# Nanobody mutations against a Haloarcula output domain protein

The target was a halobacterial output domain-containing protein from Haloarcula, possibly a single domain of it.

Target sequence: MNRKSTRTRSGERSVSATVVSAVADYKGVNEFALDRALYNVIDPDALDNLFKQSRGVVRFDYLDCIVAVNQDGVVTVSSEGDCG

Starting nanobody (VHH): QVQLVESGGGLVQAGGSLRLSCAASGRTDSIKAMGWFRQAPGKEREIVGAIALKGKVIYYADSVRGRVTISRDYAQNTVYLQMNSLKPEDTAVYYCAAGLDGGGPPIGDVDRYKYWGQGTQVTVSS

This is the structural model for those sequences.
């Protein structure tokens, strides 16, 4: 079974904040326990603004996980190898 | 300045696969994003997908979701578009584009891209 989890953006929470939460949930840790390295991988403001006028999916590696986000704020986290 | 050259286009049957290449030359150290766009006759140019070179962030448009993969050869300054499960609706001229600045429009926005290749025709027959 592929290791994956899905979380949908809710309320006024940003897409980037949803990504951090989804990865924390996938790893089974509190999101404050994560090394906050998202800025080293992607510009969070660019991620949040991408879907204002575009439809599609963004894929990137974050904390050894594969992260995918679509225009509806659906975040999918899976393992390229071992997300740990 | 930056020069972009596309290759790999051609005629392919529906359900087939094709790999496009975009070789960048010139001041390639200034490139911050590379994108693939396509334009069918009578339609607006639309994004297919793009890669922001910082962080290897890849965007795919909804129209090609699950059927394309963008990859990069850092040593050769080349970006690839692997297209699978091709449909007649994918018939278009495919363009490679490059954006220089880290700020400005998102990588999915055509206005991000300042340099464009000449295009390569992809034709998918039924």
């Amino acid at each position: 079974m592929n290791r994956k989890s899905t979380r949908t953006r809710s309320g006024e929470r940003s897409v980037s904040a949803t990504v951090v939460s989804a990865v924390a949930d996938y790893k089974g840790v509190n999101e404050f326990a994560l090394d906050r390295a998202l800025y080293n991988v992607i510009d969070p403001d660019a991620l949040d603004n991408l879907f204002k006028q575009s439809r599609g999916v963004v894929r990137f590696d974050y904390l050894d996980c594969i992260v995918a986000v679509n225009q509806d704020g659906v975040v999918t986290v899976s393992s390229e190898g071992d997300c740990g | 300045q930056v020069q972009l050259v596309e290759s790999g286009g051609g005629l392919v049957q529906a359900g087939g696969s094709l790999r496009l290449s975009c070789a960048a030359s010139g001041r390639t150290d200034s490139i911050k994003a590379m994108g693939w766009f396509r334009q069918a006759p009578g339609k607006e140019r639309e994004i297919v997908g793009a890669i922001a070179l910082k962080g290897k962030v890849i965007y795919y448009a909804d129209s090609v979701r699950g059927r394309v993969t963008i990859s990069r050869d850092y040593a050769q300054n080349t970006v690839y578009l692997q297209m699978n499960s091709l449909k007649p609706e994918d018939t278009a001229v495919y363009y490679c584009a490059a954006g220089l600045d880290g700020g400005g429009p998102p990588i999915g926005d055509v206005d991000r891209y300042k340099y464009w290749g000449q295009g390569t025709q992809v034709t998918v027959s039924s």

Residues are numbered sequentially along each chain, without an antibody numbering scheme, and all mutations are in the nanobody. Structures and binding effects were computed and have not been tested experimentally.

The site combined a helix-and-loop surface of the target, including Ile42, Ala46, Leu47, Leu50 and Phe51, with Arg55 and the strand from Gly56 to Asp61. At the start, the nanobody's Ile58, Tyr60 and Asp62 made backbone hydrogen bonds with target Arg59, Val57 and Arg55, respectively, much as neighbouring strands of a sheet do.

## Round 1: Y59L

With Y59L, the nanobody was predicted to bind more weakly. Tyr59, in CDR2, had rested against target Leu50, Arg55, Gly56 and Val58 and hydrogen-bonded to the Arg55 backbone. The variant could not be placed reliably. Leucine is shorter and has no hydroxyl, which may have mattered while the rest of the interface was so sparse.

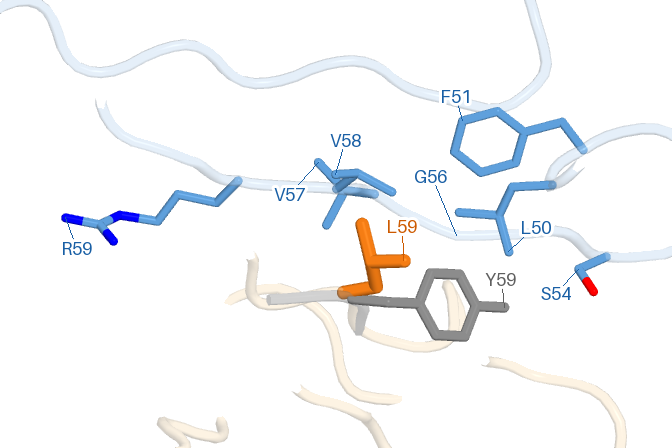
Y59L overlaid on the earlier pose near Leu50, Phe51 and Val58, with the old side chain gray, the new one orange and target residues blue. Throughout, dashed lines are the polar contacts of just the one model drawn; a bond that most other predictions lack is treated as absent in the text.

## Round 2: G55D + I58G

The modelled interface deteriorated with G55D + I58G. In CDR2, Gly55 had grazed target Val41, and Ile58 had paired with the backbone of target Arg59. No dependable pose emerged. Glycine could have loosened the paired strand, or aspartate could have suited its nonpolar neighbour poorly.

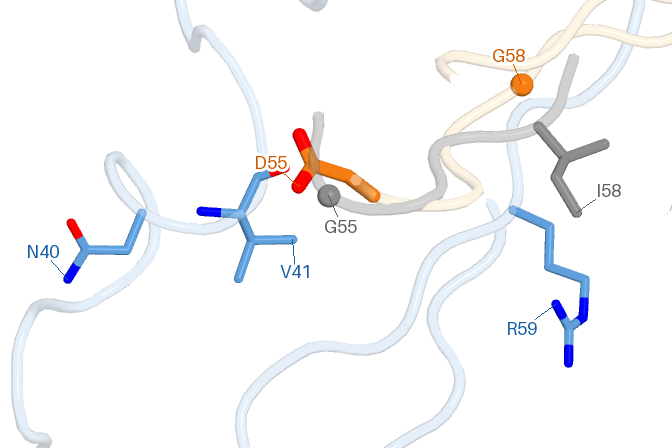
G55D + I58G overlaid on the earlier pose, with target Asn40, Val41 and Arg59.

## Round 3: K54L + G108Y

K54L + G108Y was predicted to bind more weakly. Lys54 in CDR2 had only brushed target Asn40 and Val41, as had Gly108 in CDR3 with target Leu50 and Ser54. The variant's placement was uncertain, and such faint contacts did not explain the loss.

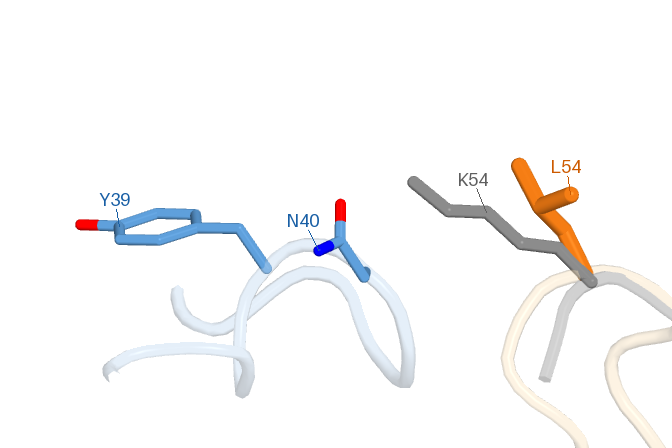
K54L overlaid on the earlier pose beside target Tyr39 and Asn40.

## Round 4: G55D + Y59L

Combining G55D + Y59L made the modelled interface deteriorate, leaving no trustworthy pose. The pair put a charge near target Val41 and removed the tyrosine that bonded to target Arg55. Y59L had already been unfavourable alone, so the aspartate's share was unclear.

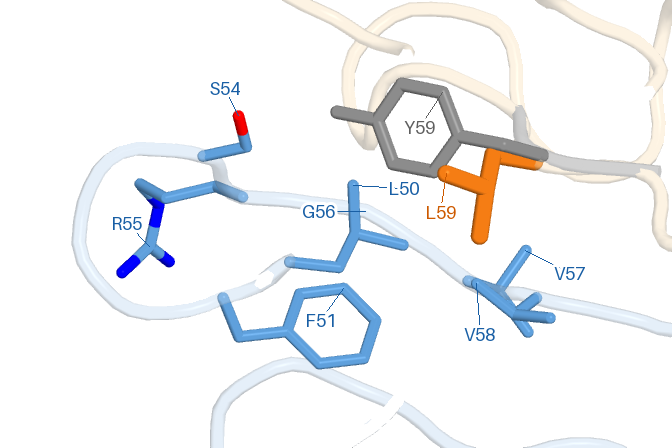
Y59L overlaid on the earlier pose among target Leu50, Arg55 and Val58.

## Round 5: G55K + Y59N

For G55K + Y59N, the prediction was weaker binding, and the complex was poorly defined. Lysine brought the opposite charge to the position near target Val41. Asparagine can form hydrogen bonds, but probably lacked the reach and surface that tyrosine had offered target Leu50 and Val58.

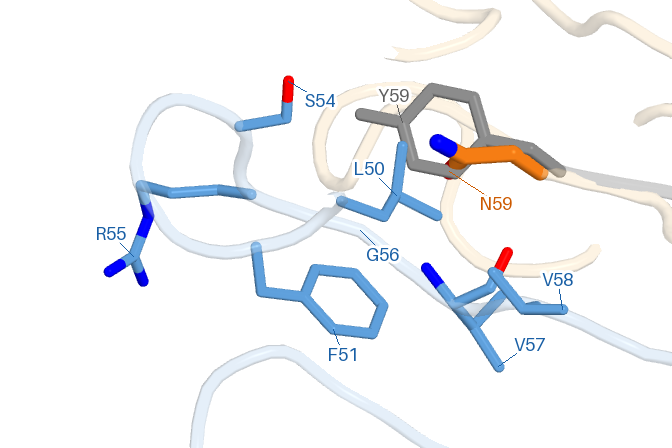
Y59N overlaid on the earlier pose, with target Leu50, Arg55 and Val58.

## Round 6: I58L + Y59H

The modelled interface deteriorated under I58L + Y59H, with no credible placement. Leucine favours strands less than isoleucine does, which might have disturbed pairing with target Arg59. Histidine kept a ring at nanobody position 59, but a smaller, more polar one. Their effects could not be separated.

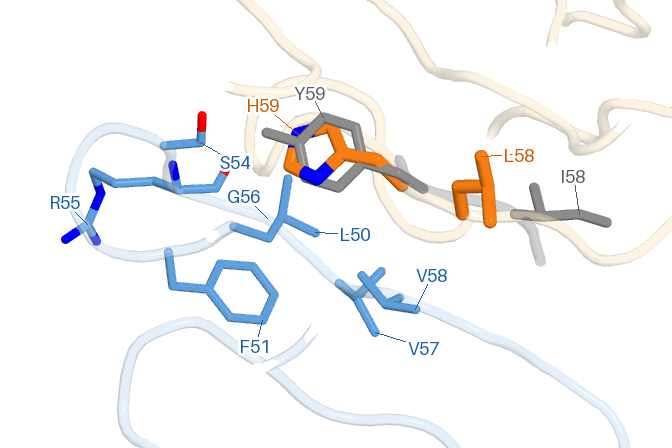
I58L + Y59H overlaid on the earlier pose near target Leu50, Arg55 and Val58.

## Round 7: Y59I + P106A

Y59I + P106A was predicted to bind more weakly. Both Tyr59 and Pro106, in CDR3, had leaned on target Leu50. The variant's pose was unreliable, perhaps because both side chains covering that leucine shrank at once.

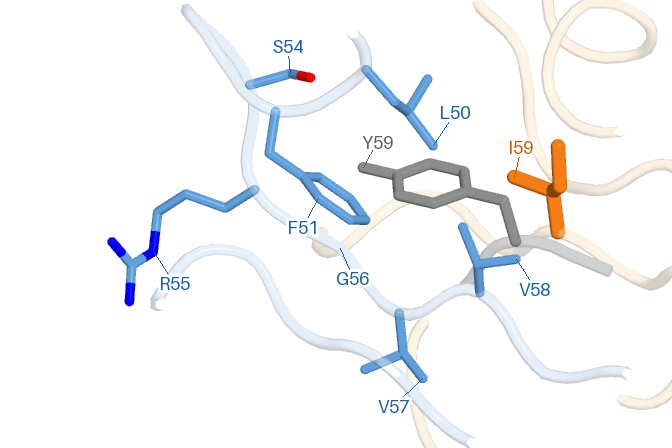
Y59I with target Leu50, Phe51 and Val58.

## Round 8: I107L + G108K

With I107L + G108K, the modelled interface deteriorated and the binding position became uncertain. These CDR3 residues had only skimmed target Leu50, with Gly108 also near target Ser54. Replacing glycine may have restricted the loop, but the contacts gave no clear cause.

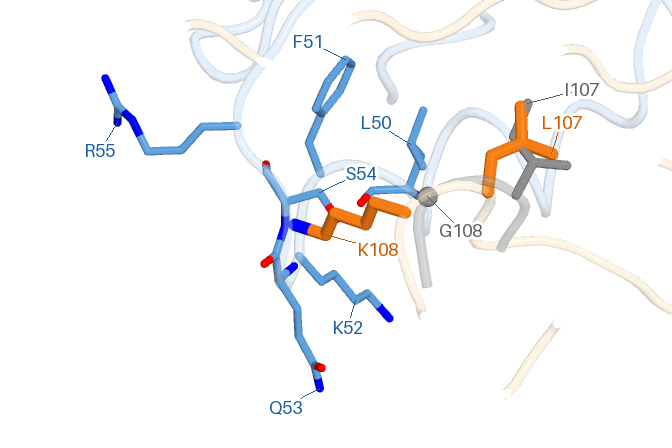
I107L + G108K overlaid on the earlier pose along target Leu50 to Arg55.

## Round 9: Y59L + G108S

The Y59L + G108S variant was predicted to bind more weakly and had no convincing pose. Adding a small polar side chain near target Leu50 and Ser54 did not make up for exchanging the nanobody's tyrosine.

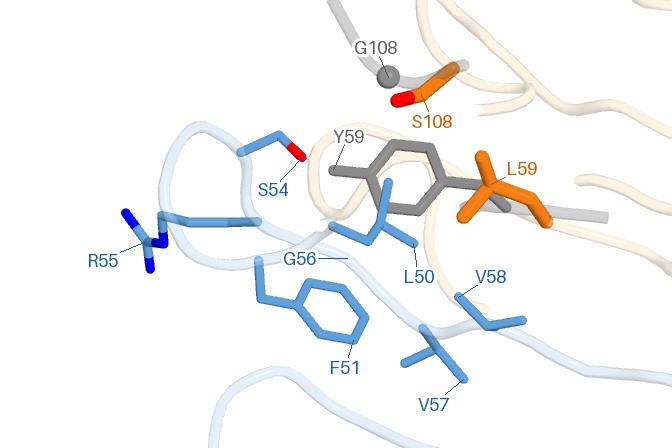
Y59L + G108S near target Leu50, Ser54 and Arg55.

## Round 10: K56L + P106T

K56L + P106T caused the modelled interface to deteriorate. Lys56 in CDR2 had lain at the fringe of target Arg59 and Phe60, while Pro106 had met target Leu50. With no well-defined complex to inspect, the loss could not be traced to either mutation.

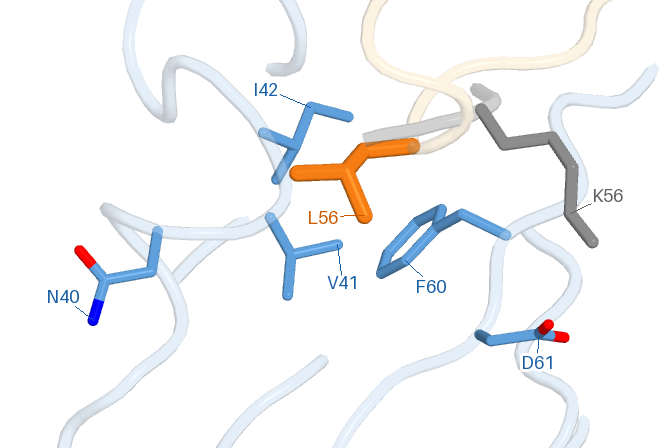
K56L overlaid on the earlier pose near target Ile42, Phe60 and Asp61.

## Round 11: Y59D

Y59D was predicted to bind more weakly, and could not be positioned with confidence. A short, charged side chain seemed a poor match for the hydrophobic surface of target Leu50 and Val58. The starting nanobody remained the best design so far.

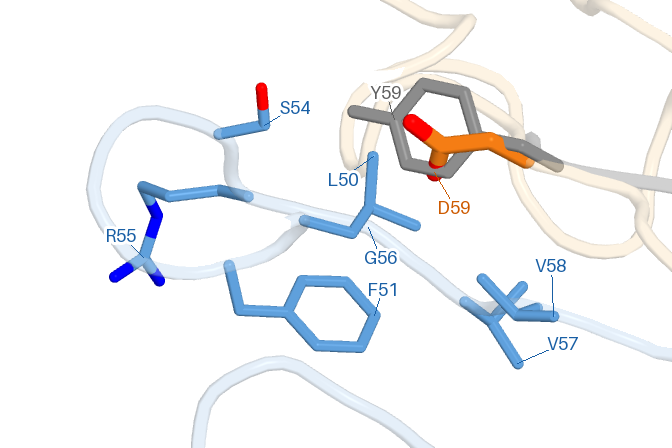
Y59D overlaid on the earlier pose among target Leu50, Phe51 and Val58.

## Round 12: V57I + G104L

With V57I + G104L, the modelled interface improved greatly. In CDR2, Val57 had touched target Ile42; isoleucine kept that contact and extended to target Phe60. In CDR3, Gly104 had made no consistent contact, whereas leucine settled against target Ile42 and Ala46. The nanobody's Tyr59 lost its contact with target Val58.

Both mutations added nonpolar bulk around target Ile42, so fuller burial of this hydrophobic patch was a likely explanation, though neither was tested alone. The pair was carried forward as the best design so far.

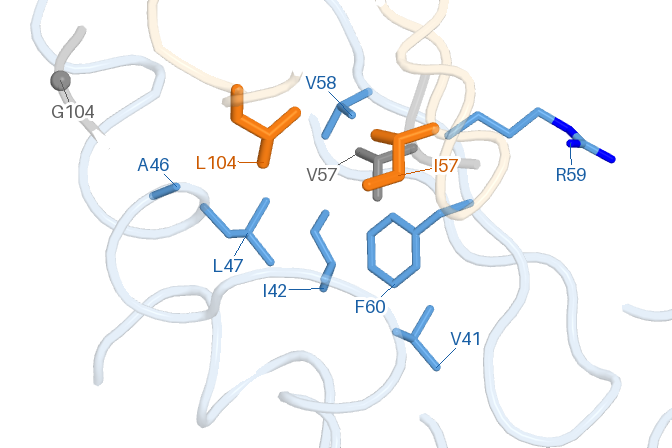
V57I + G104L with target Ile42, Ala46, Leu47 and Phe60.

## Round 13: K56Y + L104V

K56Y + L104V was predicted to bind much more weakly. Tyr56 remained peripheral, grazing target Asp61 as well as the lysine's neighbours, Arg59 and Phe60. Val104 kept target Ile42 and Ala46 and added Leu50. The nanobody's Tyr59 regained target Val58, while its Pro105 lost target Ala46. These shifts did not explain so large a decline, although the shorter valine may have filled the patch less well.

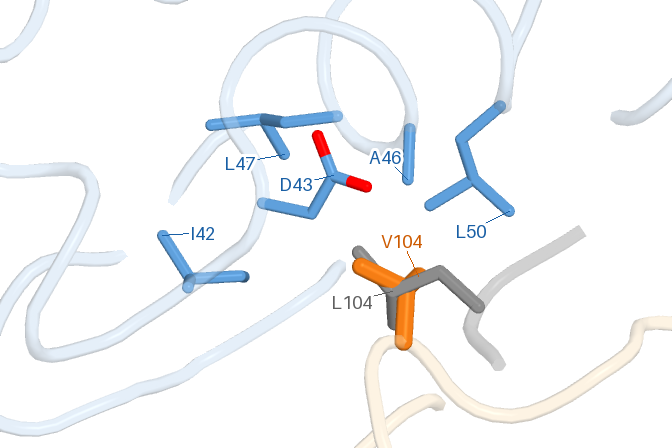
L104V with target Ile42, Ala46, Leu47 and Leu50.

## Round 14: G55R + Y59E

The modelled interface deteriorated sharply with G55R + Y59E, and no reliable pose remained. Arginine replaced the glycine near target Val41, while glutamate replaced a tyrosine that had bonded to the target's Arg55 backbone and lain against Gly56. Either charge may have been hard to accommodate in these largely nonpolar surroundings.

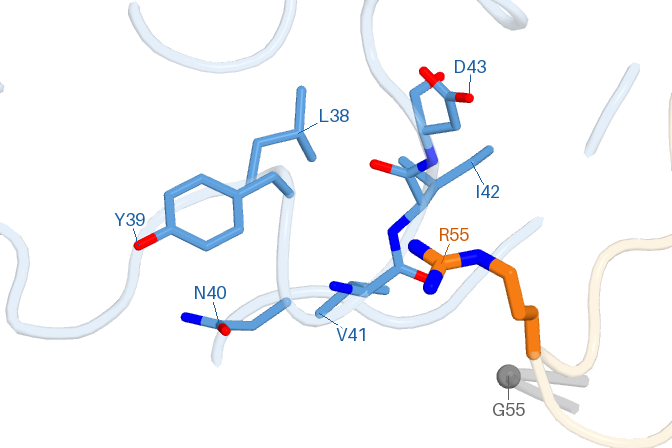
G55R overlaid on the earlier pose beside target Asn40, Val41 and Ile42.

## Round 15: P105A

P105A left predicted binding essentially unchanged. Pro105 in CDR3 had rested on target Ala46, which alanine only brushed, suggesting that this contact contributed little. The round 12 nanobody stayed the best design so far.

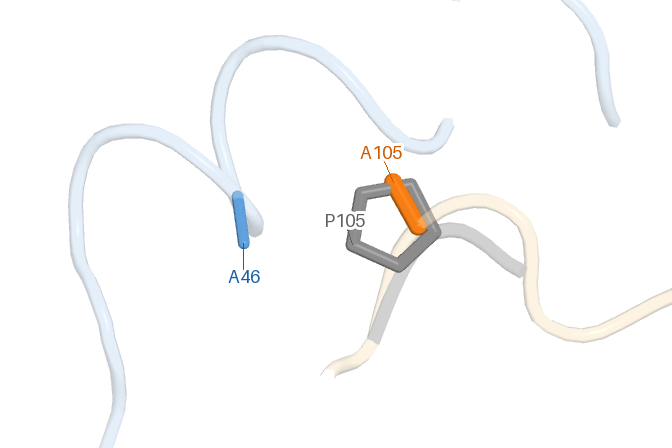
P105A beside target Ala46.

## Round 16: Y59L + P105A

The Y59L + P105A variant was predicted to bind more tightly. Leu59 gave up the tyrosine's hydrogen bond to target Arg55 and its contact with Gly56, and instead met target Phe51. Ala105 no longer held contact with target Ala46. The nanobody's framework residues Asp62 and Arg65 gained hydrogen bonds to target Gln71, while its Ile57 lost target Phe60.

Because P105A alone had been neutral, Leu59 was the likelier source of the gain, although the two may have cooperated. Y59L had been unfavourable in the starting nanobody. Possibly, once Ile57 and Leu104 anchored the complex, trading a hydrogen bond for hydrophobic contact became worthwhile. Both mutations joined the best design so far.

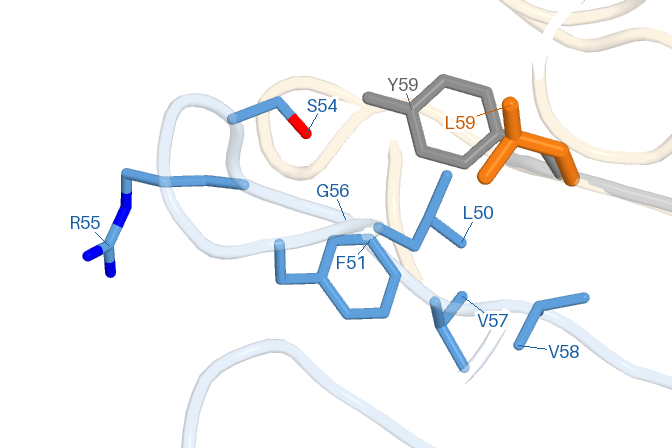
Y59L with target Leu50, Phe51, Arg55 and Val58.

## Round 17: L59M + L104I

Under L59M + L104I, the modelled interface deteriorated markedly. Met59 kept target Phe51 and added Val58. Leu104 had by now been touching target Ile42, Ala46, Leu47 and Leu50, and isoleucine added Val58 and Phe60. The nanobody's Arg65, however, lost both its contact with target Val57 and its hydrogen bond to Gln71. The reshaped side chains may have shifted the nanobody at the framework's expense; touching more residues did not mean fitting better.

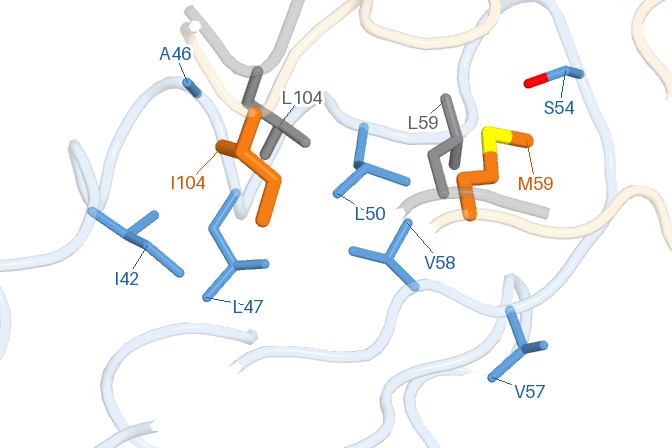
L59M + L104I among target Ile42, Leu47, Leu50 and Val58.

## Round 18: I58Y

I58Y was predicted to bind far more weakly, with no dependable pose. Ile58 had bonded to target Arg59 through its backbone, which tyrosine could in principle also do. Since variants with glycine or leucine here had lost their poses too, isoleucine's compact, branched shape may have helped hold the strand in place.

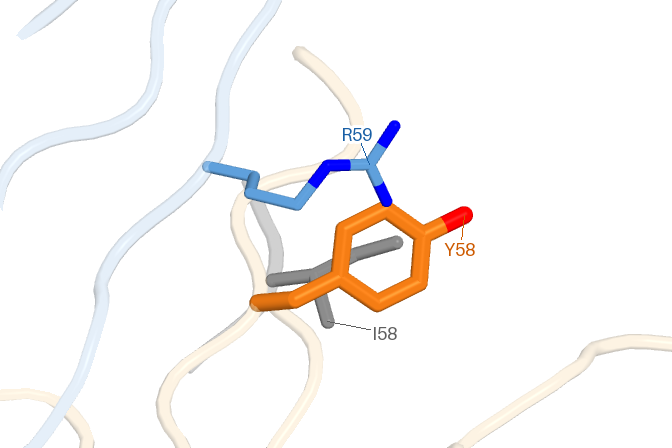
I58Y beside target Arg59.

## Round 19: P106H

With P106H, the modelled interface improved. Pro106 no longer had any consistent contact with the target, and histidine made none either, so contacts did not explain the gain. An indirect effect on the shape of CDR3 was possible. The mutation was kept.

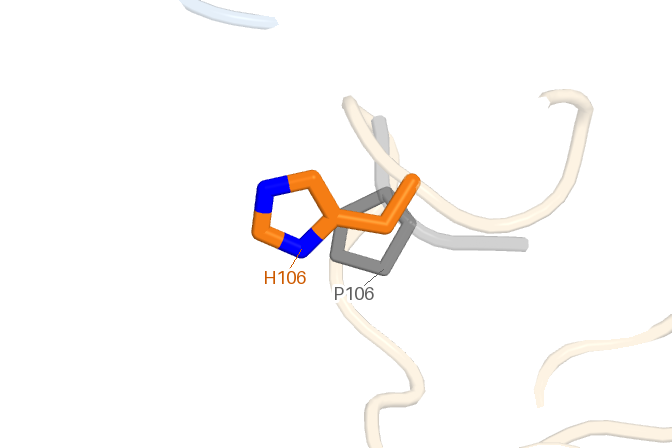
P106H, with no target residue close enough to be drawn.

## The final design and what the target favours

The best design overall carried V57I + Y59L + G104L + P105A + P106H and was predicted to bind much more tightly than the start, in a confidently modelled pose.

Final nanobody: QVQLVESGGGLVQAGGSLRLSCAASGRTDSIKAMGWFRQAPGKEREIVGAIALKGKIILYADSVRGRVTISRDYAQNTVYLQMNSLKPEDTAVYYCAAGLDGGLAHIGDVDRYKYWGQGTQVTVSS

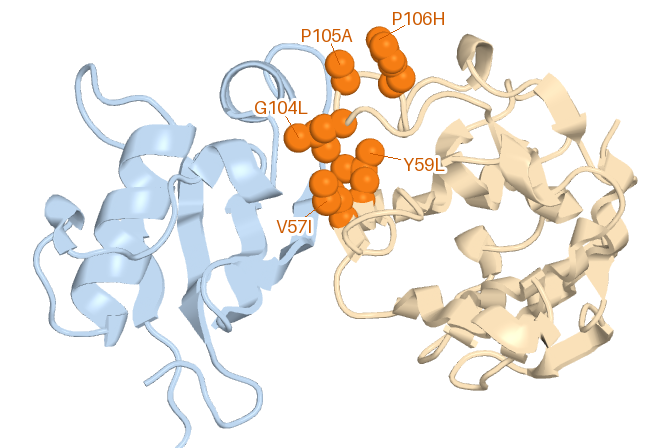
The final complex, with the target pale blue, the nanobody pale orange and side chains differing from the start as orange spheres.

The predictions favoured a binder that paired with the target's strand and covered the adjacent hydrophobic patch. In the final model, the nanobody's Ile58, Tyr60 and Asp62 made the backbone bonds to target Arg59, Val57 and Arg55. Its Asp62 also formed a salt bridge with Arg55, and its Arg65 lay against target Val57.

On the patch, the models favoured aliphatic side chains of particular shapes: Ile57 against target Ile42 and Phe60, Leu104 against target Ile42, Ala46, Leu47 and Leu50, and Leu59 against target Phe51. That last leucine was favoured only in a design already carrying the other two. Nanobody position 105 tolerated alanine, and histidine at 106 helped without lasting contact.

The predictions argued against replacing the nanobody's Ile58 or putting a charge at its position 59. Variants with charges at 55, valine or isoleucine at 104, or replacements for Gly108 also fared worse, though each carried a second mutation that may have been responsible.